# Tuning a minibinder against a Bacillales DUF600 protein

The target is a DUF600 family protein from Bacillales.

Target sequence: MSFENELNELYKQIAQQVNDLIPIEWSDFYFNGEVKDKEGGVFFFFTPIGSNEPVYSHDIPDIYSIDESVYDEEIHKLFELTVKLQQVFIDNDQEPWFSVTLLLNALGKLNVHFDYSNWHDSEFGPAARIEYFEYKYVSQNKEQLDLDLIERMKKFEEK

Starting binder: RQRDVAELLQAAIDVIMEAFPDNKEILELLEAVDKSIDDGVDFDALQELYKAFQKAGSGSSRDRQKVQRIFNKLFRKLRRLQ

All structures and effects described here come from computer prediction, and none has been measured.

## 1. R62D + N72M

Both substitutions lie in the binder's fourth helix. Arg62 forms a salt bridge with target Glu73 and rests against target His76, while Asn72 touches target Ile130. Compared with the starting design, our first reference, this candidate has a weaker modelled interaction.

Met72 reaches target Phe43 as well as Ile130, but Asp62 finds no lasting partner, and binder Lys66 loses its bridge to target Asp72. An acid near Glu73 may be repelled, although the two substitutions cannot be judged separately.

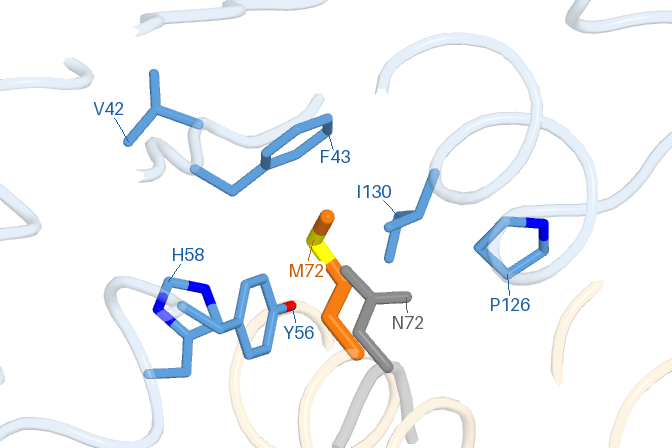
N72M near target Phe43 and Ile130, with the old side chain in gray, the new one in orange and target residues in blue. Each close-up shows one of several predicted models, with close polar atoms joined by dashes; the description keeps to bonds found in a majority of the models.

## 2. R62I + N72F

Hydrophobic residues now replace the same pair: Arg62, beside target Glu73 and His76, and Asn72, beside target Ile130. The result is a predicted loss.

Ile62 keeps only the His76 contact, while Phe72 spreads across target Gly41, Phe43, His58, Pro126 and Ile130. More contact is evidently no guarantee of improvement. The ring may suit this partly polar site poorly, but Ile62 could also be responsible.

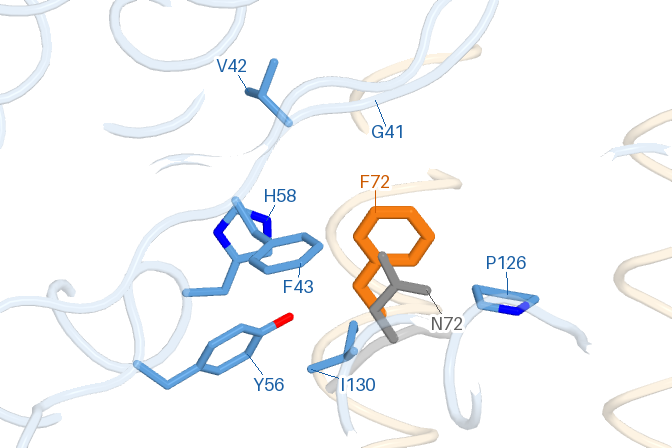
N72F among target Gly41, Phe43, His58, Pro126 and Ile130.

## 3. S61P + K73N

In the fourth helix, Ser61 only grazes target Lys38, Glu39 and Phe79. Lys73 lies against target His58 and pairs with target Asp62. The combination is predicted to be damaging.

The candidate has no reliably modelled binding arrangement, so its contacts cannot be interpreted. Proline might disturb the local backbone, but that is only a guess.

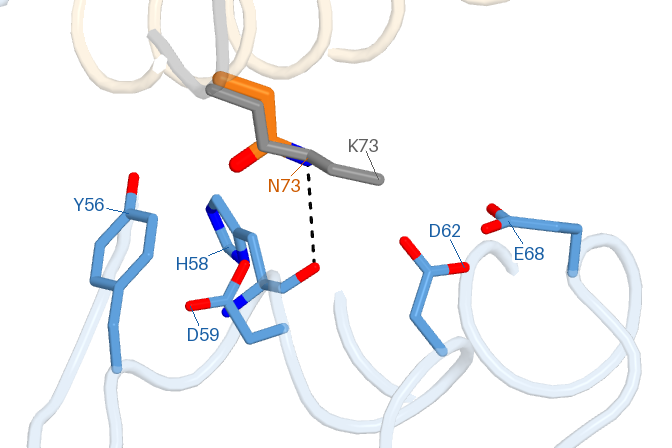
K73N with target His58, Asp62 and Glu68.

## 4. R64I

Binder Arg64, early in the fourth helix, forms a salt bridge with Glu39 in a target loop. With isoleucine there, the binder is predicted to bind more weakly.

Ile64 hardly reaches Glu39, and binder Arg79 loses its packing against target Glu131. The missing charge pair is the likely cause, since a hydrocarbon side chain offers a carboxylate little.

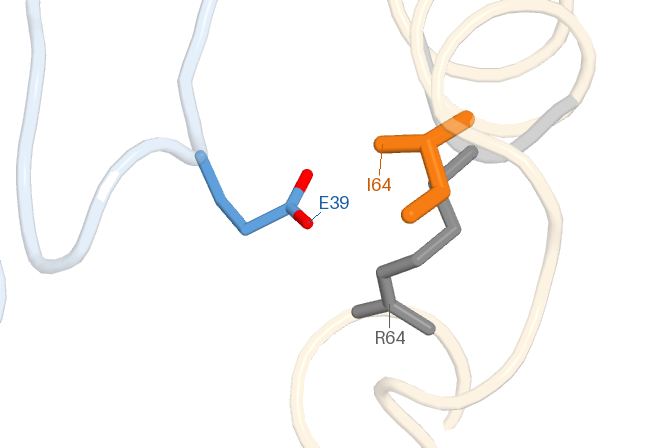
R64I beside target Glu39.

## 5. R80H

Arg80, near the binder's C-terminus, has no persistent contact with the target. Histidine is predicted to be tolerated, and the reference stays the same.

His80 finds no partner either, which probably explains why the exchange matters so little.

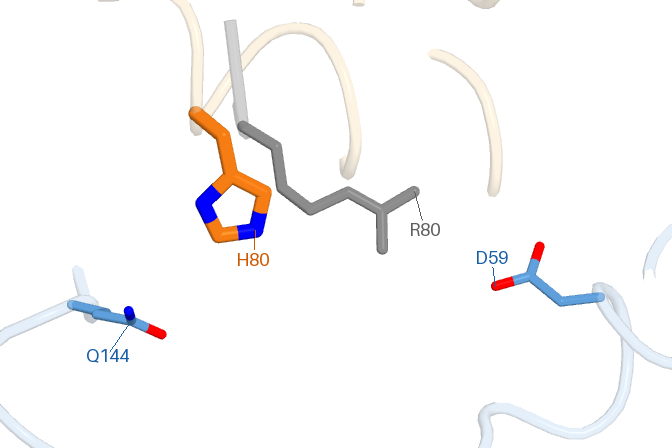
R80H with target Asp59 and Gln144.

## 6. N72Q

Binder Asn72, whose one contact is target Ile130, grows by a methylene group and keeps its amide. This is predicted to be advantageous, and the candidate becomes the reference.

Gln72 hydrogen-bonds to the backbone of target Val42 and to target His58, against which it also packs. Binder Gln65 and Gln68 engage target Gly40, although Lys66 loses its salt bridge. The extra length probably delivers the amide to partners that asparagine cannot reach, making bonds that the methionine and phenylalanine did not.

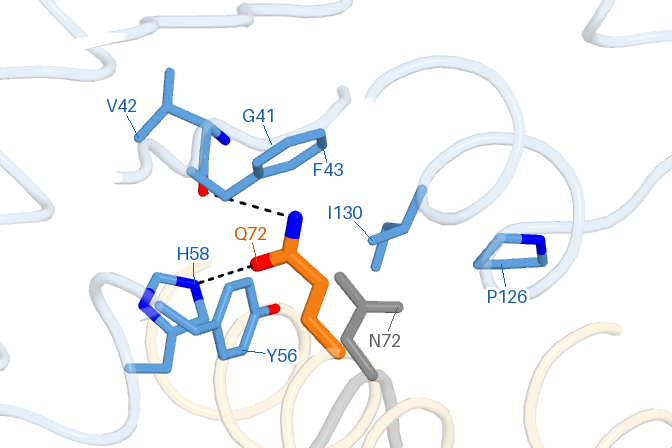
N72Q with target Val42, His58 and Ile130.

## 7. Q65M

Binder Gln65 hydrogen-bonds to the backbone of target Gly40 and lies against target His76 and Phe79. On changing it to methionine, the modelled interaction gets weaker.

Met65 retains both ring contacts and adds target Gly41, but lacks the hydrogen bond. A long, flexible side chain with no polar anchor may settle poorly here, though the contacts leave the cause uncertain.

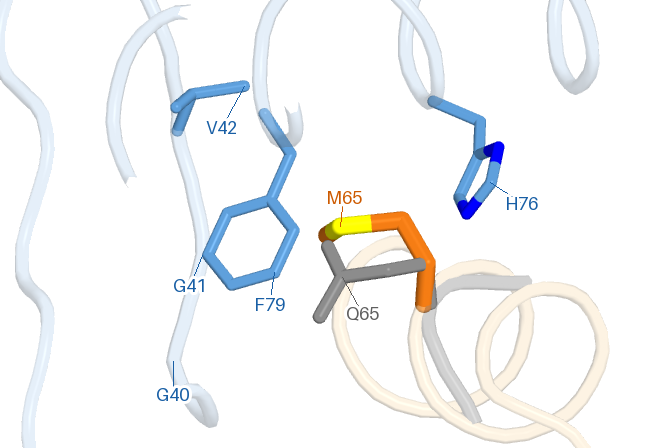
Q65M near target Gly40, Gly41, His76 and Phe79.

## 8. R62S + F75Q

Binder Arg62 still engages target Glu73 and His76. Further along the helix, Phe75 covers target Pro126 and Ala127. Replacing both brings a predicted loss.

Ser62 and Gln75 only brush the target, although binder Gln72 picks up target Ile130. Proline and alanine present a nonpolar surface that plausibly prefers a ring to an amide, but the shortened side chain at 62 may share the blame.

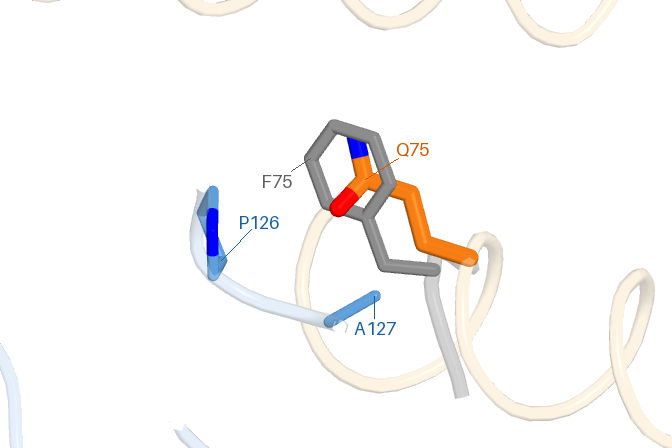
F75Q beside target Pro126 and Ala127.

## 9. Q65I + R76Y

Binder Gln65 bonds to target Gly40 and touches target His76 and Phe79. Binder Arg76 lies across target Phe45 and Tyr56 and pairs with target Glu134. This candidate is predicted to bind more tightly, so both substitutions enter the reference.

Ile65 keeps the two ring contacts without the hydrogen bond. Tyr76 gives up the salt bridge but adds target Ile130 to Phe45 and Tyr56. An aromatic ring may suit that hydrophobic cluster, and compact isoleucine may fit better than methionine, but neither is tested alone.

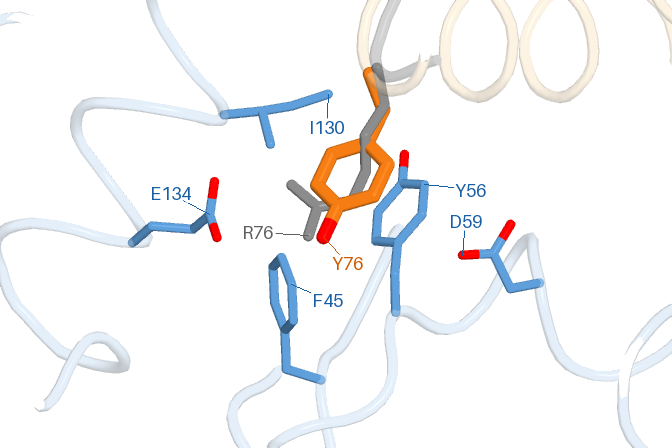
R76Y among target Phe45, Tyr56, Ile130 and Glu134.

## 10. Q47E

Gln47, in the binder's third helix, makes no sustained target contact. Glutamate leaves the modelled interaction essentially unchanged and is not carried forward.

Glu47 also stays clear of the target, so its charge is presumably too distant to matter.

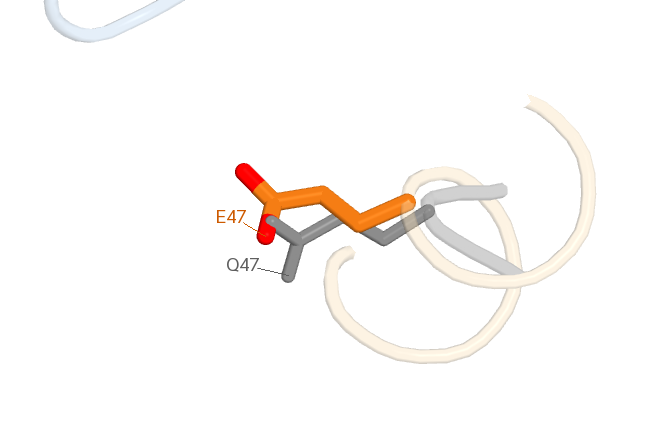
Q47E, with no target residue near enough to draw.

## 11. R69D

In the middle of the fourth helix, Arg69 touches target His58, Tyr71 and Ile75 and bridges to target Glu68 and Asp72. Reversing its charge is predicted to be severely damaging.

Asp69 makes only marginal contacts. Binder Gln72 also loses its hold on target His58, and binder Ser61 its hydrogen bond to target His76. A carboxylate facing two acids is probably repelled, unsettling its neighbours too.

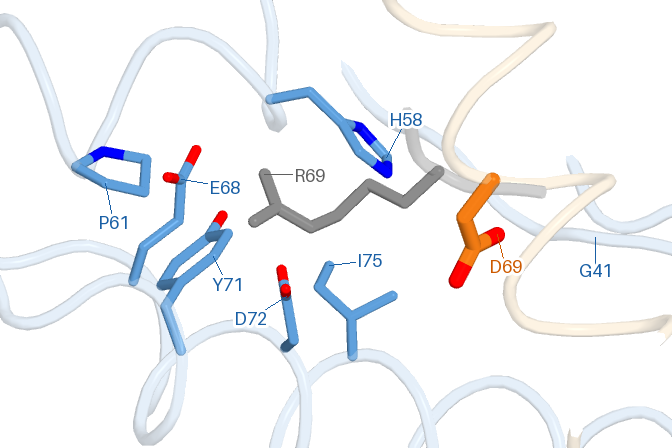
R69D near target His58, Glu68, Tyr71, Asp72 and Ile75.

## 12. K55G + R79K

Lys55, in the binder's third helix, has no regular target partner. Arg79, in the fourth, touches target Ala127 and pairs with target Glu131. The substitutions are predicted to be tolerated, with no gain to carry forward.

Gly55 remains out of contact, while Lys79 touches Glu131 without a steady salt bridge. Keeping a positive charge nearby may be enough.

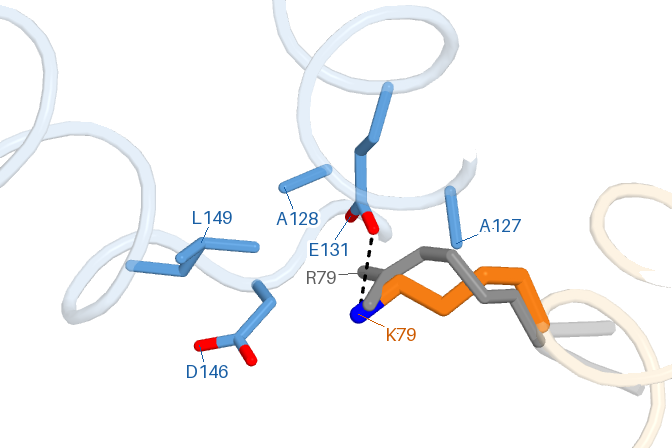
R79K with target Ala127 and Glu131.

## 13. R69T + K77R

Binder Arg69 pairs with target Glu68 and Asp72 and touches target His58, Tyr71 and Ile75. Binder Lys77 only skims target Asp59. The modelled interaction gets stronger, making this candidate the reference.

Thr69 keeps just the His58 contact, but Arg77 forms a salt bridge with Asp59, and Arg3, near the binder's N-terminus, now bridges to target Asp62 and Glu68. The smaller threonine may let Arg3 approach, though credit cannot be divided between the substitutions. Since arginine is dispensable at 69, aspartate's penalty probably owes much to its negative charge.

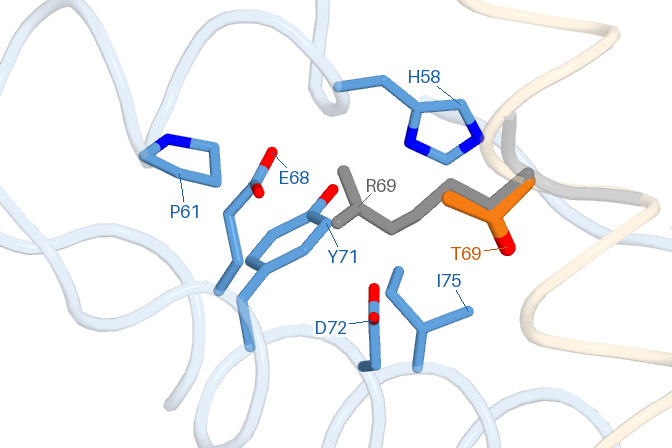
R69T near target His58, Glu68 and Asp72.

## 14. F75M + R77Y

Binder Phe75 rests on target Pro126 and Ala127, and binder Arg77 pairs with target Asp59. This double substitution is predicted to weaken binding.

Met75 holds only Pro126, and Tyr77 has no lasting contact. Between them, binder Tyr76 leaves target Phe45 and hydrogen-bonds to target Glu134. Reduced nonpolar coverage, the missing charge pair or both could account for the loss.

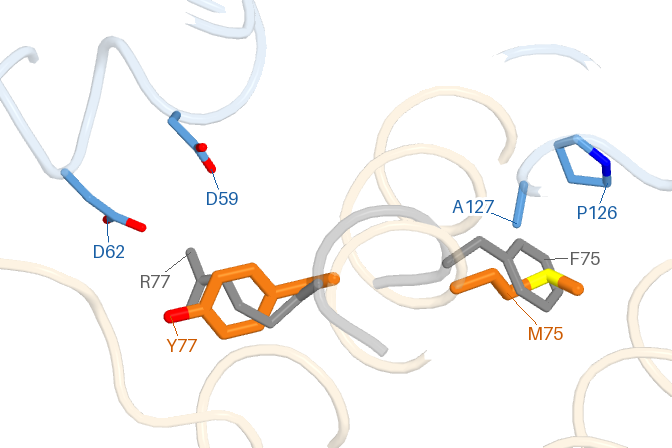
F75M + R77Y with target Asp59, Pro126 and Ala127.

## 15. R62F

Binder Arg62, which bridges to target Glu73 and leans on target His76, is now changed alone. Phenylalanine gives neither a predicted gain nor a predicted loss, and the reference keeps arginine.

Phe62 lies across target Asp72, Glu73 and His76. Its broad face may compensate for the salt bridge, so a positive charge appears optional here.

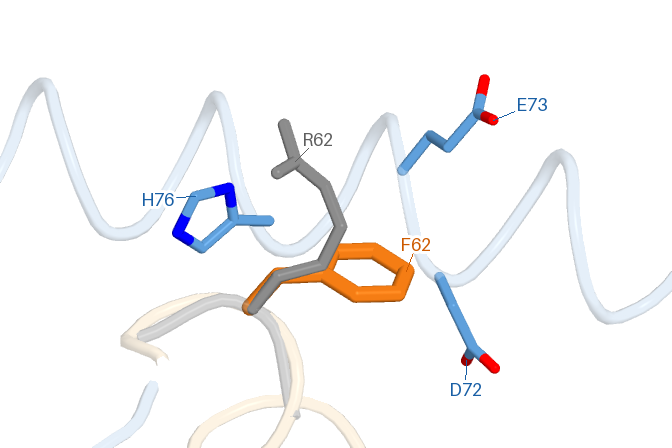
R62F beside target Asp72, Glu73 and His76.

## 16. K73T + R79K

Binder Lys73 packs against target His58, hydrogen-bonds to its backbone and pairs with target Asp62 and Glu68. Binder Arg79 contacts target Ala127 and Glu131. The modelled interaction stays about the same, and the reference is retained.

Thr73 has little contact, while Lys79 keeps the Glu131 bridge. New hydrogen bonds, from binder Gln2 to target Asp59 and from binder Gln72 to the target Val42 backbone, may offset what Lys73 supplied.

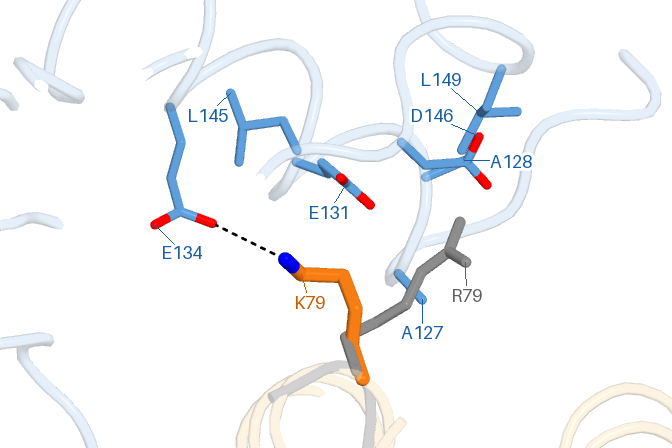
R79K with target Ala127, Glu131 and Glu134.

## What the predictions favor

The best design is candidate 13, carrying Q65I + R69T + N72Q + R76Y + K77R. It has a confidently modelled interface and a large predicted gain over the start.

Final binder: RQRDVAELLQAAIDVIMEAFPDNKEILELLEAVDKSIDDGVDFDALQELYKAFQKAGSGSSRDRIKVQTIFQKLFYRLRRLQ

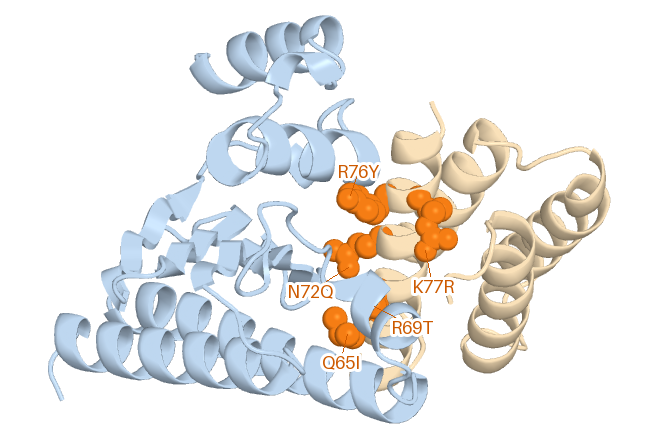
The final complex, with the target in pale blue, the binder in pale orange and side chains that differ from the start as orange spheres.

The binder's fourth helix carries most of the interface. At its centre, the predictions favor glutamine at 72, long enough to hydrogen-bond with target His58 and the nearby backbone. Around it they favor nonpolar packing: Ile65 against target His76 and Phe79, Phe75 over target Pro126 and Ala127, and Tyr76 in the target's Phe45, Tyr56 and Ile130 cluster. Small, neutral Thr69 sits against target His58. Support for these four comes only from paired substitutions.

The target's acids call for positive partners: binder Arg64 for Glu39, Arg77 for Asp59, Arg3 for Asp62 and Glu68, and arginine or lysine at 79 for Glu131. Some salt bridges appear negotiable, since binder position 62 accepts phenylalanine, and 73 accepts threonine alongside Lys79. The tested changes at 47, 55 and 80 appear to matter little.

Above all, the predictions argue against aspartate at binder position 69. They also disfavor isoleucine at 64 and methionine at 65 and, less certainly, an acid at 62, proline at 61, hydrophobic residues at 72 and giving up the ring at 75.